Side-chain replacements in a minibinder against a Nocardiaceae phage tail protein

This site posed a mixed chemical problem. Valines along its strands, together with a tyrosine and a proline in a loop, offered a nonpolar surface, but arginines and acidic residues lay close by. A binder had to cover the greasy part while accommodating both kinds of charge.

The target was a phage tail protein from Nocardiaceae, possibly a single domain of it: MSTPGWPLKYTMDVDGAPFEVRARYAVRGPLGNAYPAGVADLEIDIEGLRDAQALTVLGRRILADHPACRRVVLPVAAGDLVAIGHAEDAGFRYVVDVDVRGELSQITELSLMVLEPGWVTEIGRSQR

The starting design was a 63-residue minibinder: QFKNDFYTFRLGGKKMTLTSKQAKKIMDELVKQGYLKEEYEDLDDMMFDAIKVIAEMFRELVQ

In silico complex, binder last:
């Protein structure tokens, strides 16, 4: 499978300058065979966005624009604690590591950072 | 019905591979024990929630 495109784009203002984030349905990208991807799951590529507050706003906007989406998925390199911490600061939660096969058949180990809407999170949480 | 014949993920750095039959048995047990709801329209959504539960339980046990 060739690398699929990124048909969804989100532009936001970060420190007075426009910043663009890309998204695609996970089933249409390389994650689609790496985890049990729902048909409405959205993978995002934040490409250097280091503002956790901006990432929070983006995640919530994506969920609002896509009411059927159960998961906004931000894959990061496994063991990249800075990227993991950045995603956690923005409200994503670490779920699990997966292996993804790339264009040259190489295996990349990724940590799936996932943002779920309240209606999914409330159901998945039984008590504490 | 499941999208894949196998489900692979990592817990504590170790690779876990489940056939769809094994995954079904695990999901049925999680439902029986009250950790997973029974009613899903898509079994891939159910399996993702099962993986989330298993990973959370694993991290709590190995703290």
């Amino acid at each position: 499978m060739s690398t699929p495109g990124w048909p969804l784009k989100y532009t936001m203002d970060v420190d007075g300058a426009p910043f663009e984030v890309r998204a695609r349905y996970a089933v249409r990208g390389p994650l689609g065979n790496a985890y049990p991807a729902g048909v409405a799951d959205l993978e995002i590529d934040i490409e250097g966005l280091r503002d956790a507050q901006a990432l929070t706003v983006l995640g919530r906007r994506i969920l609002a624009d896509h009411p059927a989406c159960r998961r906004v998925v931000l894959p990061v390199a496994a063991g990249d604690l800075v990227a993991i911490g950045h995603a956690e600061d923005a409200g994503f939660r670490y779920v699990v590591d997966v292996d993804v096969r790339g264009e040259l058949s190489q295996i990349t180990e990724l940590s799936l950072m996932v943002l779920e809407p309240g209606w999914v999170t409330e159901i998945g949480r039984s008590q504490r | 019905q499941f999208k894949n014949d196998f489900y692979t993920f990592r817990l504590g750095g170790k690779k876990m591979t489940l056939t769809s039959k094994q995954a079904k048995k695990i999901m049925d047990e999680l439902v029986k024990q009250g950790y997973l709801k029974e009613e899903y329209e898509d079994l891939d959504d159910m399996m993702f929630d099962a993986i989330k539960v298993i990973a959370e339980m694993f991290r709590e046990l190995v703290q």

All structures, and all gains and losses in binding described here, were computed rather than measured. Each variant was made from the parent, the best design at that point, and compared with it. Target residues are labelled as such, and all others belong to the binder.

At the start, the binder's first strand lay against target P36 and V96, and R10 formed backbone hydrogen bonds with target D97. The second helix supplied nonpolar side chains flanked by charged ones.

The first variant, K15R with F48Q, was predicted to perform far worse than the parent. F48 had nestled among target Y35, R71, V95 and V114, whereas K15 only grazed target D99. The variant could not be placed reliably on the target. Swapping a well-surrounded aromatic ring for a polar amide was the likelier cause, although neither replacement was tested alone.

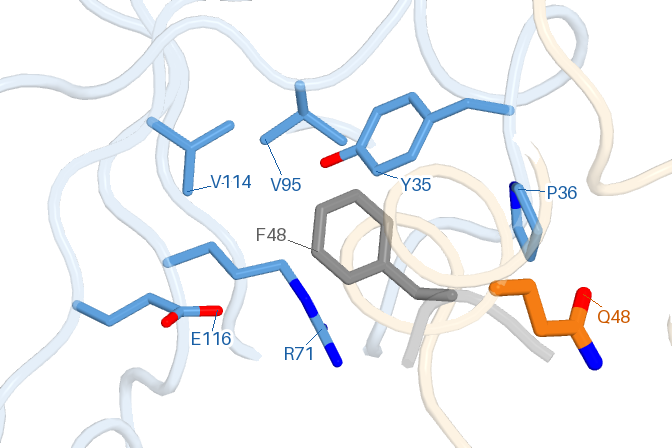
F48Q overlaid on the parent's pose near target Y35, R71, V95 and V114, with the old side chain gray, the new one orange and target residues blue. Dashes in these pictures mark polar contacts in a single prediction; only those that persist from model to model count as bonds in the text.

N4M and K52Y together helped predicted binding. M4 settled against target N33, which the asparagine had only brushed. Position 52, in the second helix, gave up a salt bridge to target E116 but kept contact with target V95 and added target R125. A tyrosine ring can lie against both a valine and an arginine, which may have suited this border. Both replacements were carried forward.

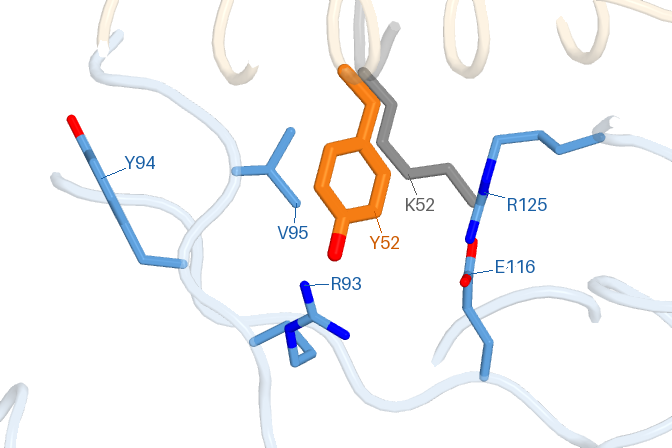
K52Y with target R93, V95, E116 and R125.

After K3Y, K37E, Y52F and R59G, the predicted affinity was far lower, and the binding geometry was uncertain. The replacements removed the hydroxyl of Y52, reversed the charge of K37 beside target I123 and R125, and deleted the R59 side chain that hydrogen bonded to the backbone of target Y94 and V95. K3 had made no steady contact. Several losses could have contributed.

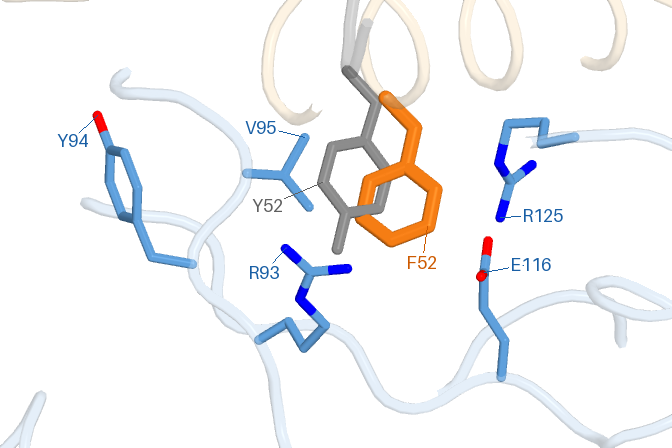
Y52F with target R93, V95, E116 and R125.

With F9L, D44E, M47F and E56P, engagement with the target was expected to be enhanced. L9 still touched target V96, and E44 and F47 still touched target P36. P56 traded a salt bridge with target R93 for packing against it. Elsewhere, Y7 reached target Y35, L11 reached target V96, and the K37 backbone bonded to that of target R125, though R59 lost one hydrogen bond. The gain may have reflected a better overall fit, and all four entered the parent.

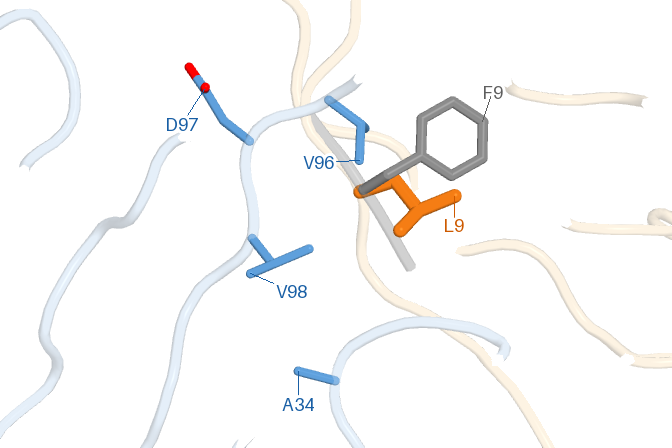
F9L with target A34, V96, D97 and V98.

The combination of Y7Q, E38Q, D45M and D49N was a large predicted regression, with no dependable placement. In the second helix, D45 had formed salt bridges with target R70 and R71, and D49 with both of these and target R125. Neutralizing the pair plausibly left that arginine cluster uncompensated. The Y7 ring was also lost from target Y35 and P36, while E38 had been peripheral.

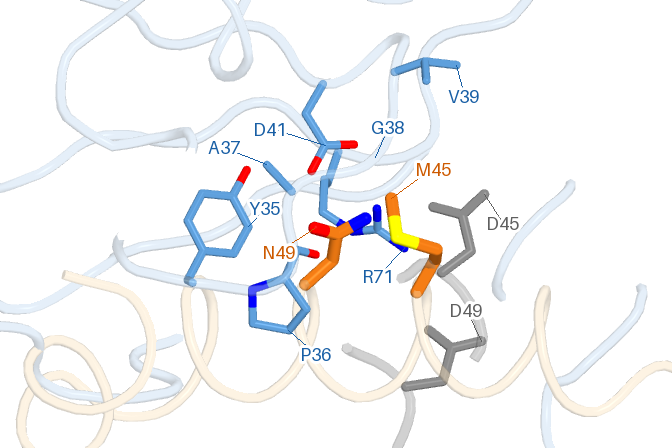
D49N and D45M overlaid on the parent's pose near target Y35, P36, D41 and R71.

Relative to the parent, Y40D, F47L, I51L and A55P probably bound far worse, according to the prediction. No clear arrangement emerged. F47 and I51 had covered target P36, with I51 also reaching target V96, and leucines may have fitted differently. Y40 and A55 had made only marginal contacts, but a proline at 55 could have distorted the helix.

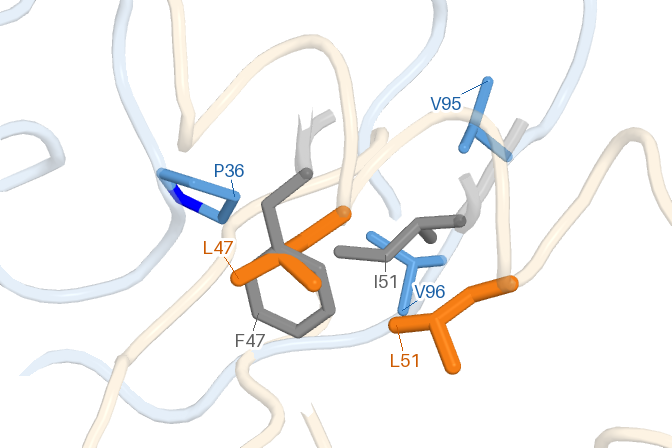
I51L and F47L overlaid on the parent's pose near target P36, V95 and V96.

The K15A, E44L, D45N and I51W variant performed far worse in the calculations, which left its position unresolved. It removed the charges that linked K15 to target D99 and D45 to target R70 and R71, and it changed E44 beside target P36. Tryptophan may also have been too bulky for the space I51 filled between target P36 and V96.

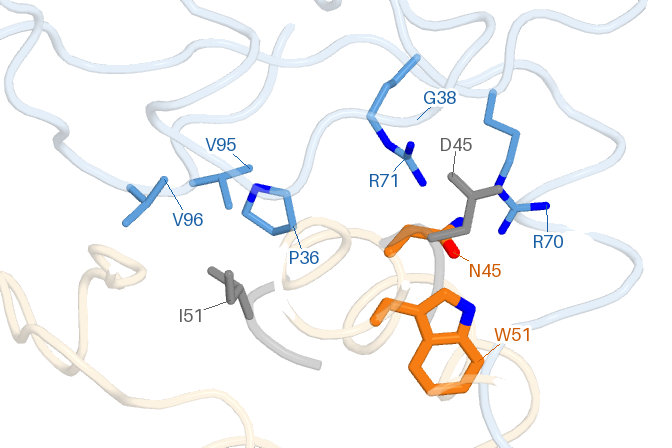
D45N and I51W overlaid on the parent's pose near target P36, R70, R71 and V96.

M4Y, G34E, K37E and D49E badly hurt predicted binding. Y4 touched target G32 and N33, E34 kept a backbone bond to target S126, and E49 retained all three arginine salt bridges. E37, however, lost its backbone bond to target R125, and contacts from L11 and Y52 disappeared. New backbone contacts formed nearby, so these changes did not readily explain so large a drop.

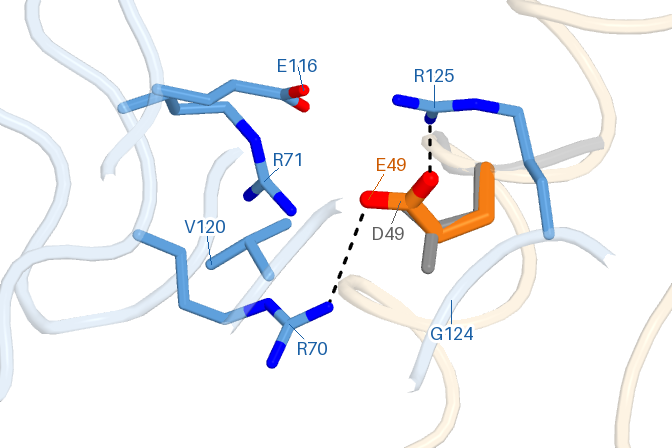
D49E with target R70, R71, E116 and R125.

After M4N, L36I, E44N and F47M, the computed affinity was lower. Restoring asparagine at 4 lost the contact with target N33. N44 and M47 still met target P36, and I36 gained contact with target R125, but K37 now lay near the like charge of target R70. The result was consistent with some benefit from M4 or F47, without isolating either.

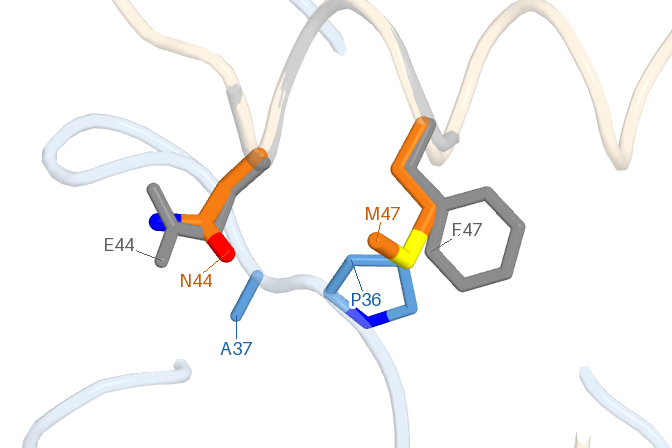
E44N and F47M with target P36 and A37.

Taking on L11D, L36M, D45E and V53I was expected to impair engagement severely, and no trustworthy complex resulted. L11D put a carboxylate where leucine had rested against target V96, a likely penalty. D45E kept its charge but lengthened the side chain facing target R70 and R71. L36 and V53 had scarcely reached the target.

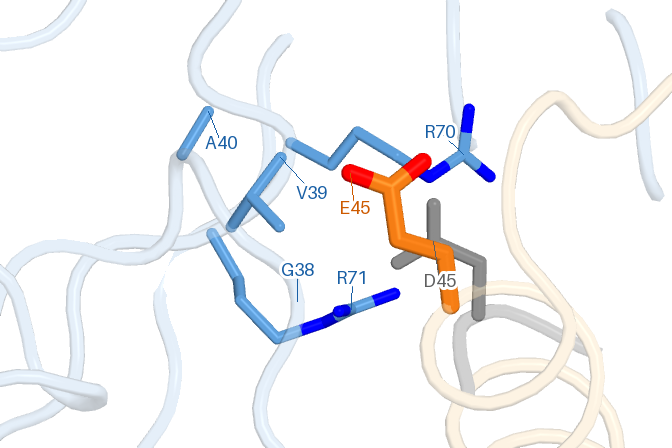
D45E with target G38, V39, R70 and R71.

V31F with D49Q marked a steep predicted decline, leaving the binding mode undefined. Glutamine could still offer hydrogen bonds, but it lacked the charge with which D49 had paired with target R70, R71 and R125. That was a plausible cause, although the larger ring at 31, a first-helix position that had grazed target Q127, might also have disturbed the fold.

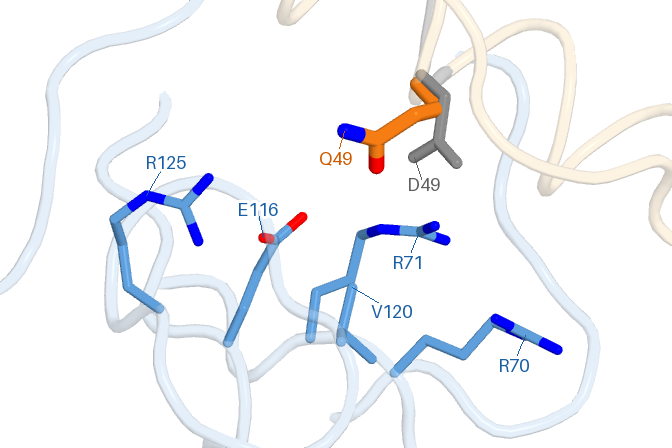
D49Q with target R70, R71, E116 and R125.

The variant carrying E38Q, Y40F, F48N and Y52F was predicted to bind far worse and could not be positioned with confidence. E38 and Y40 had been at the fringe, but F48N again put an amide into the largely nonpolar patch around target V95 and V114. Y52 had by then been hydrogen bonding to target R93, and phenylalanine lacked the hydroxyl for a side-chain bond.

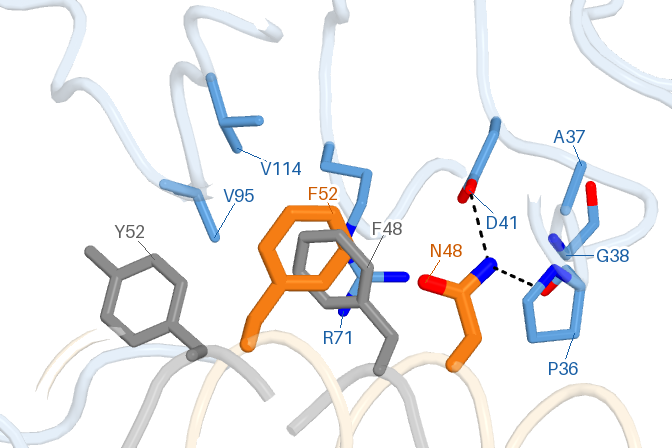
F48N and Y52F with target P36, R71, V95 and V114.

R10Q with Y52K performed far worse than the parent in the model, with no settled orientation. R10 had formed salt bridges with target D99 and E109. Glutamine could in principle keep the backbone pairing with target D97, but not the charge pairing. Y52K also removed the ring that touched target R93, V95, E116 and R125.

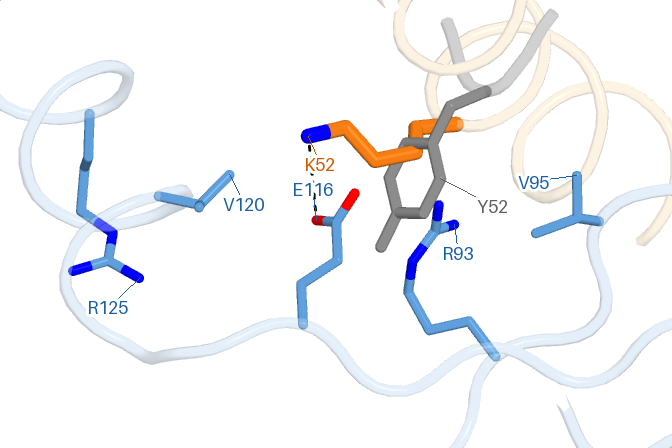
Y52K with target R93, V95, E116 and R125.

G34E, Y35Q, K37M and E44Q greatly weakened predicted binding, and the placement became unreliable. The first three lay in the binder loop that ran along target R125 to Q127, held by backbone bonds from G34 and K37. Glycine permits backbone shapes that other residues resist, so replacing it may have strained the loop. E44Q changed a residue beside target P36.

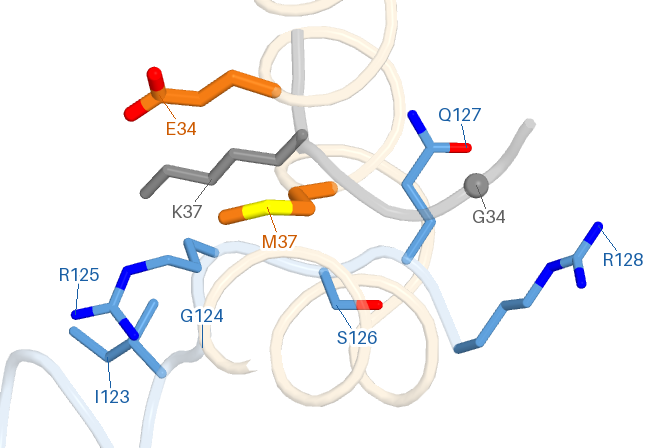
K37M and G34E overlaid on the parent's pose near target R125, S126 and Q127.

After L36N, E44A, D45W and V53Q, the expected affinity was far lower, and no convincing complex was found. D45W replaced the partner of target R70 and R71 with a bulky, uncharged ring, and E44A shortened a side chain touching target P36. L36 and V53 had little target contact, so making them polar may have mattered more to the binder's own fold.

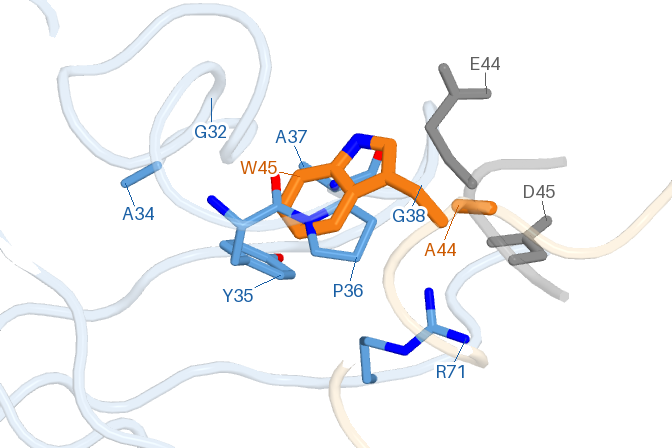
D45W and E44A overlaid on the parent's pose near target Y35, P36 and R71.

With L9F and Y52K, both returns to starting residues, engagement was predicted to be impaired. F9 touched more of the target than leucine had, adding target Y35, P36 and V98, and K52 regained its salt bridge to target E116. However, position 52 lost target R93 and R125, L11 left target V96, and the backbone bonds from G34 and K37 disappeared. Because Y52K retained a defined complex here, R10Q probably contributed to the earlier, larger loss.

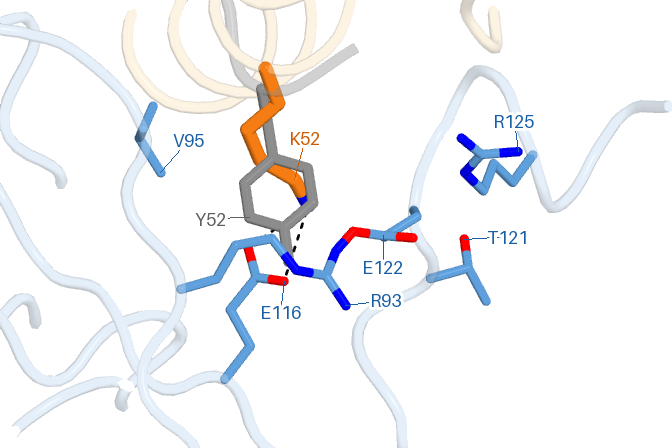
Y52K with target R93, V95, E116 and R125.

L9N with L11I was a major computed step back, with no reliable fit to the target. Both leucines of the first strand had rested against target V96. Asparagine made one of these contacts polar, while isoleucine changed the shape of the other. The polar replacement seemed the likelier culprit.

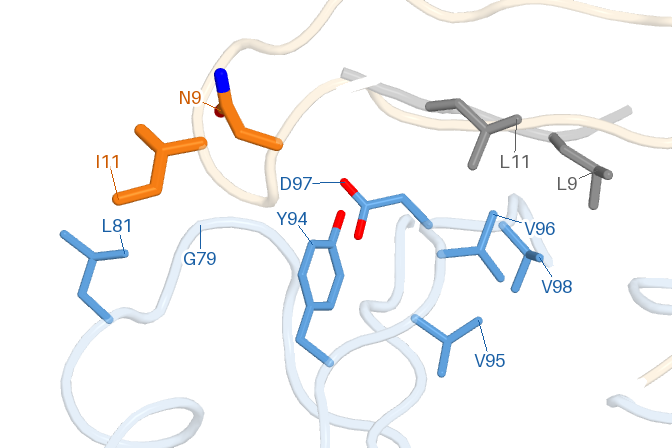
L9N and L11I overlaid on the parent's pose near target V95, V96, D97 and V98.

Relative to the parent, Y7M with L9M was predicted to bind far worse. M7 still touched target Y35 and P36, and M9 still touched target V96. D49 lost its salt bridge to target R71, while V31 gained a backbone bond to target Q127. These modest shifts hardly explained the result, though flexible methionines may have fitted less snugly.

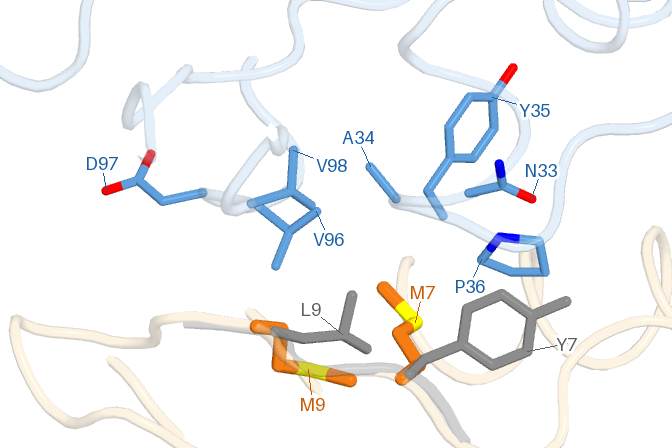
Y7M and L9M with target Y35, P36 and V96.

The K3R and K37A variant performed better than the parent in the predictions. R3 hydrogen bonded to the backbone of target A37, whereas the lysine had only skimmed the surface. The binder's A37 gave up contacts with target R125 and Q127, while Y40 and R59 gained hydrogen bonds to the backbone of target G124 and Y94, respectively. A small side chain may have let the loop settle differently, but either replacement could have supplied the gain. Both were kept.

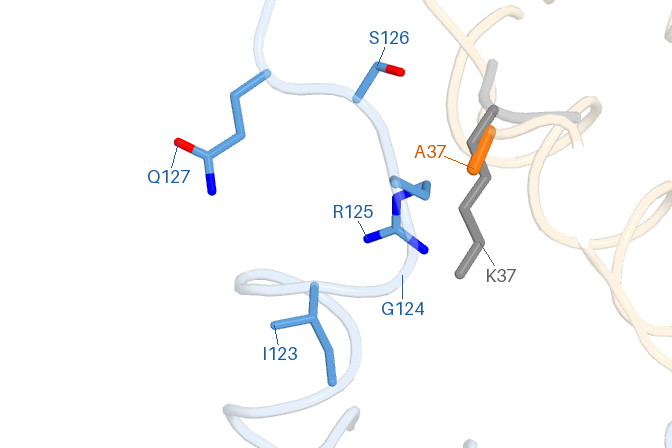
K37A with target G124, R125, S126 and Q127.

That variant was the best overall, with a confidently modelled interface and far better predicted binding than the start. It carried K3R, N4M, F9L, K37A, D44E, M47F, K52Y and E56P: QFRMDFYTLRLGGKKMTLTSKQAKKIMDELVKQGYLAEEYEDLEDMFFDAIYVIAPMFRELVQ

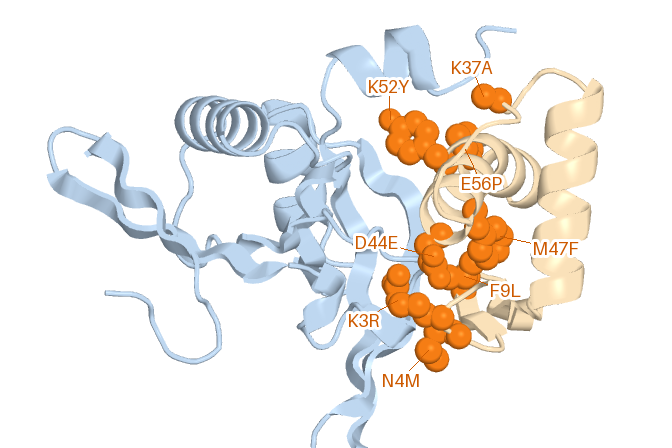
The final complex, with the target pale blue, the binder pale orange and side chains that differ from the start as orange spheres.

Since replacements were always combined, preferences at single positions remained inferences. The predictions favored nonpolar cover over target Y35, P36, V95, V96 and V114, supplied by aromatic rings at binder positions 7, 47 and 48, leucines at 9 and 11, and isoleucine at 51. Around that patch, they favored aspartates at 45 and 49 facing the target's arginine cluster, arginine at 10 facing target D99 and E109, and tyrosine at 52 between nonpolar and charged neighbors. At the edges, the best design had methionine at 4, arginines at 3 and 59 bonding to the target backbone, and small residues at 34 and 37.

The predictions argued against polar side chains at 7, 9, 11 or 48, loss of charge at 10, 45 or 49, extra bulk at 51, and glutamate at 34 or 37. Simply touching more target residues was no guarantee of better predicted binding.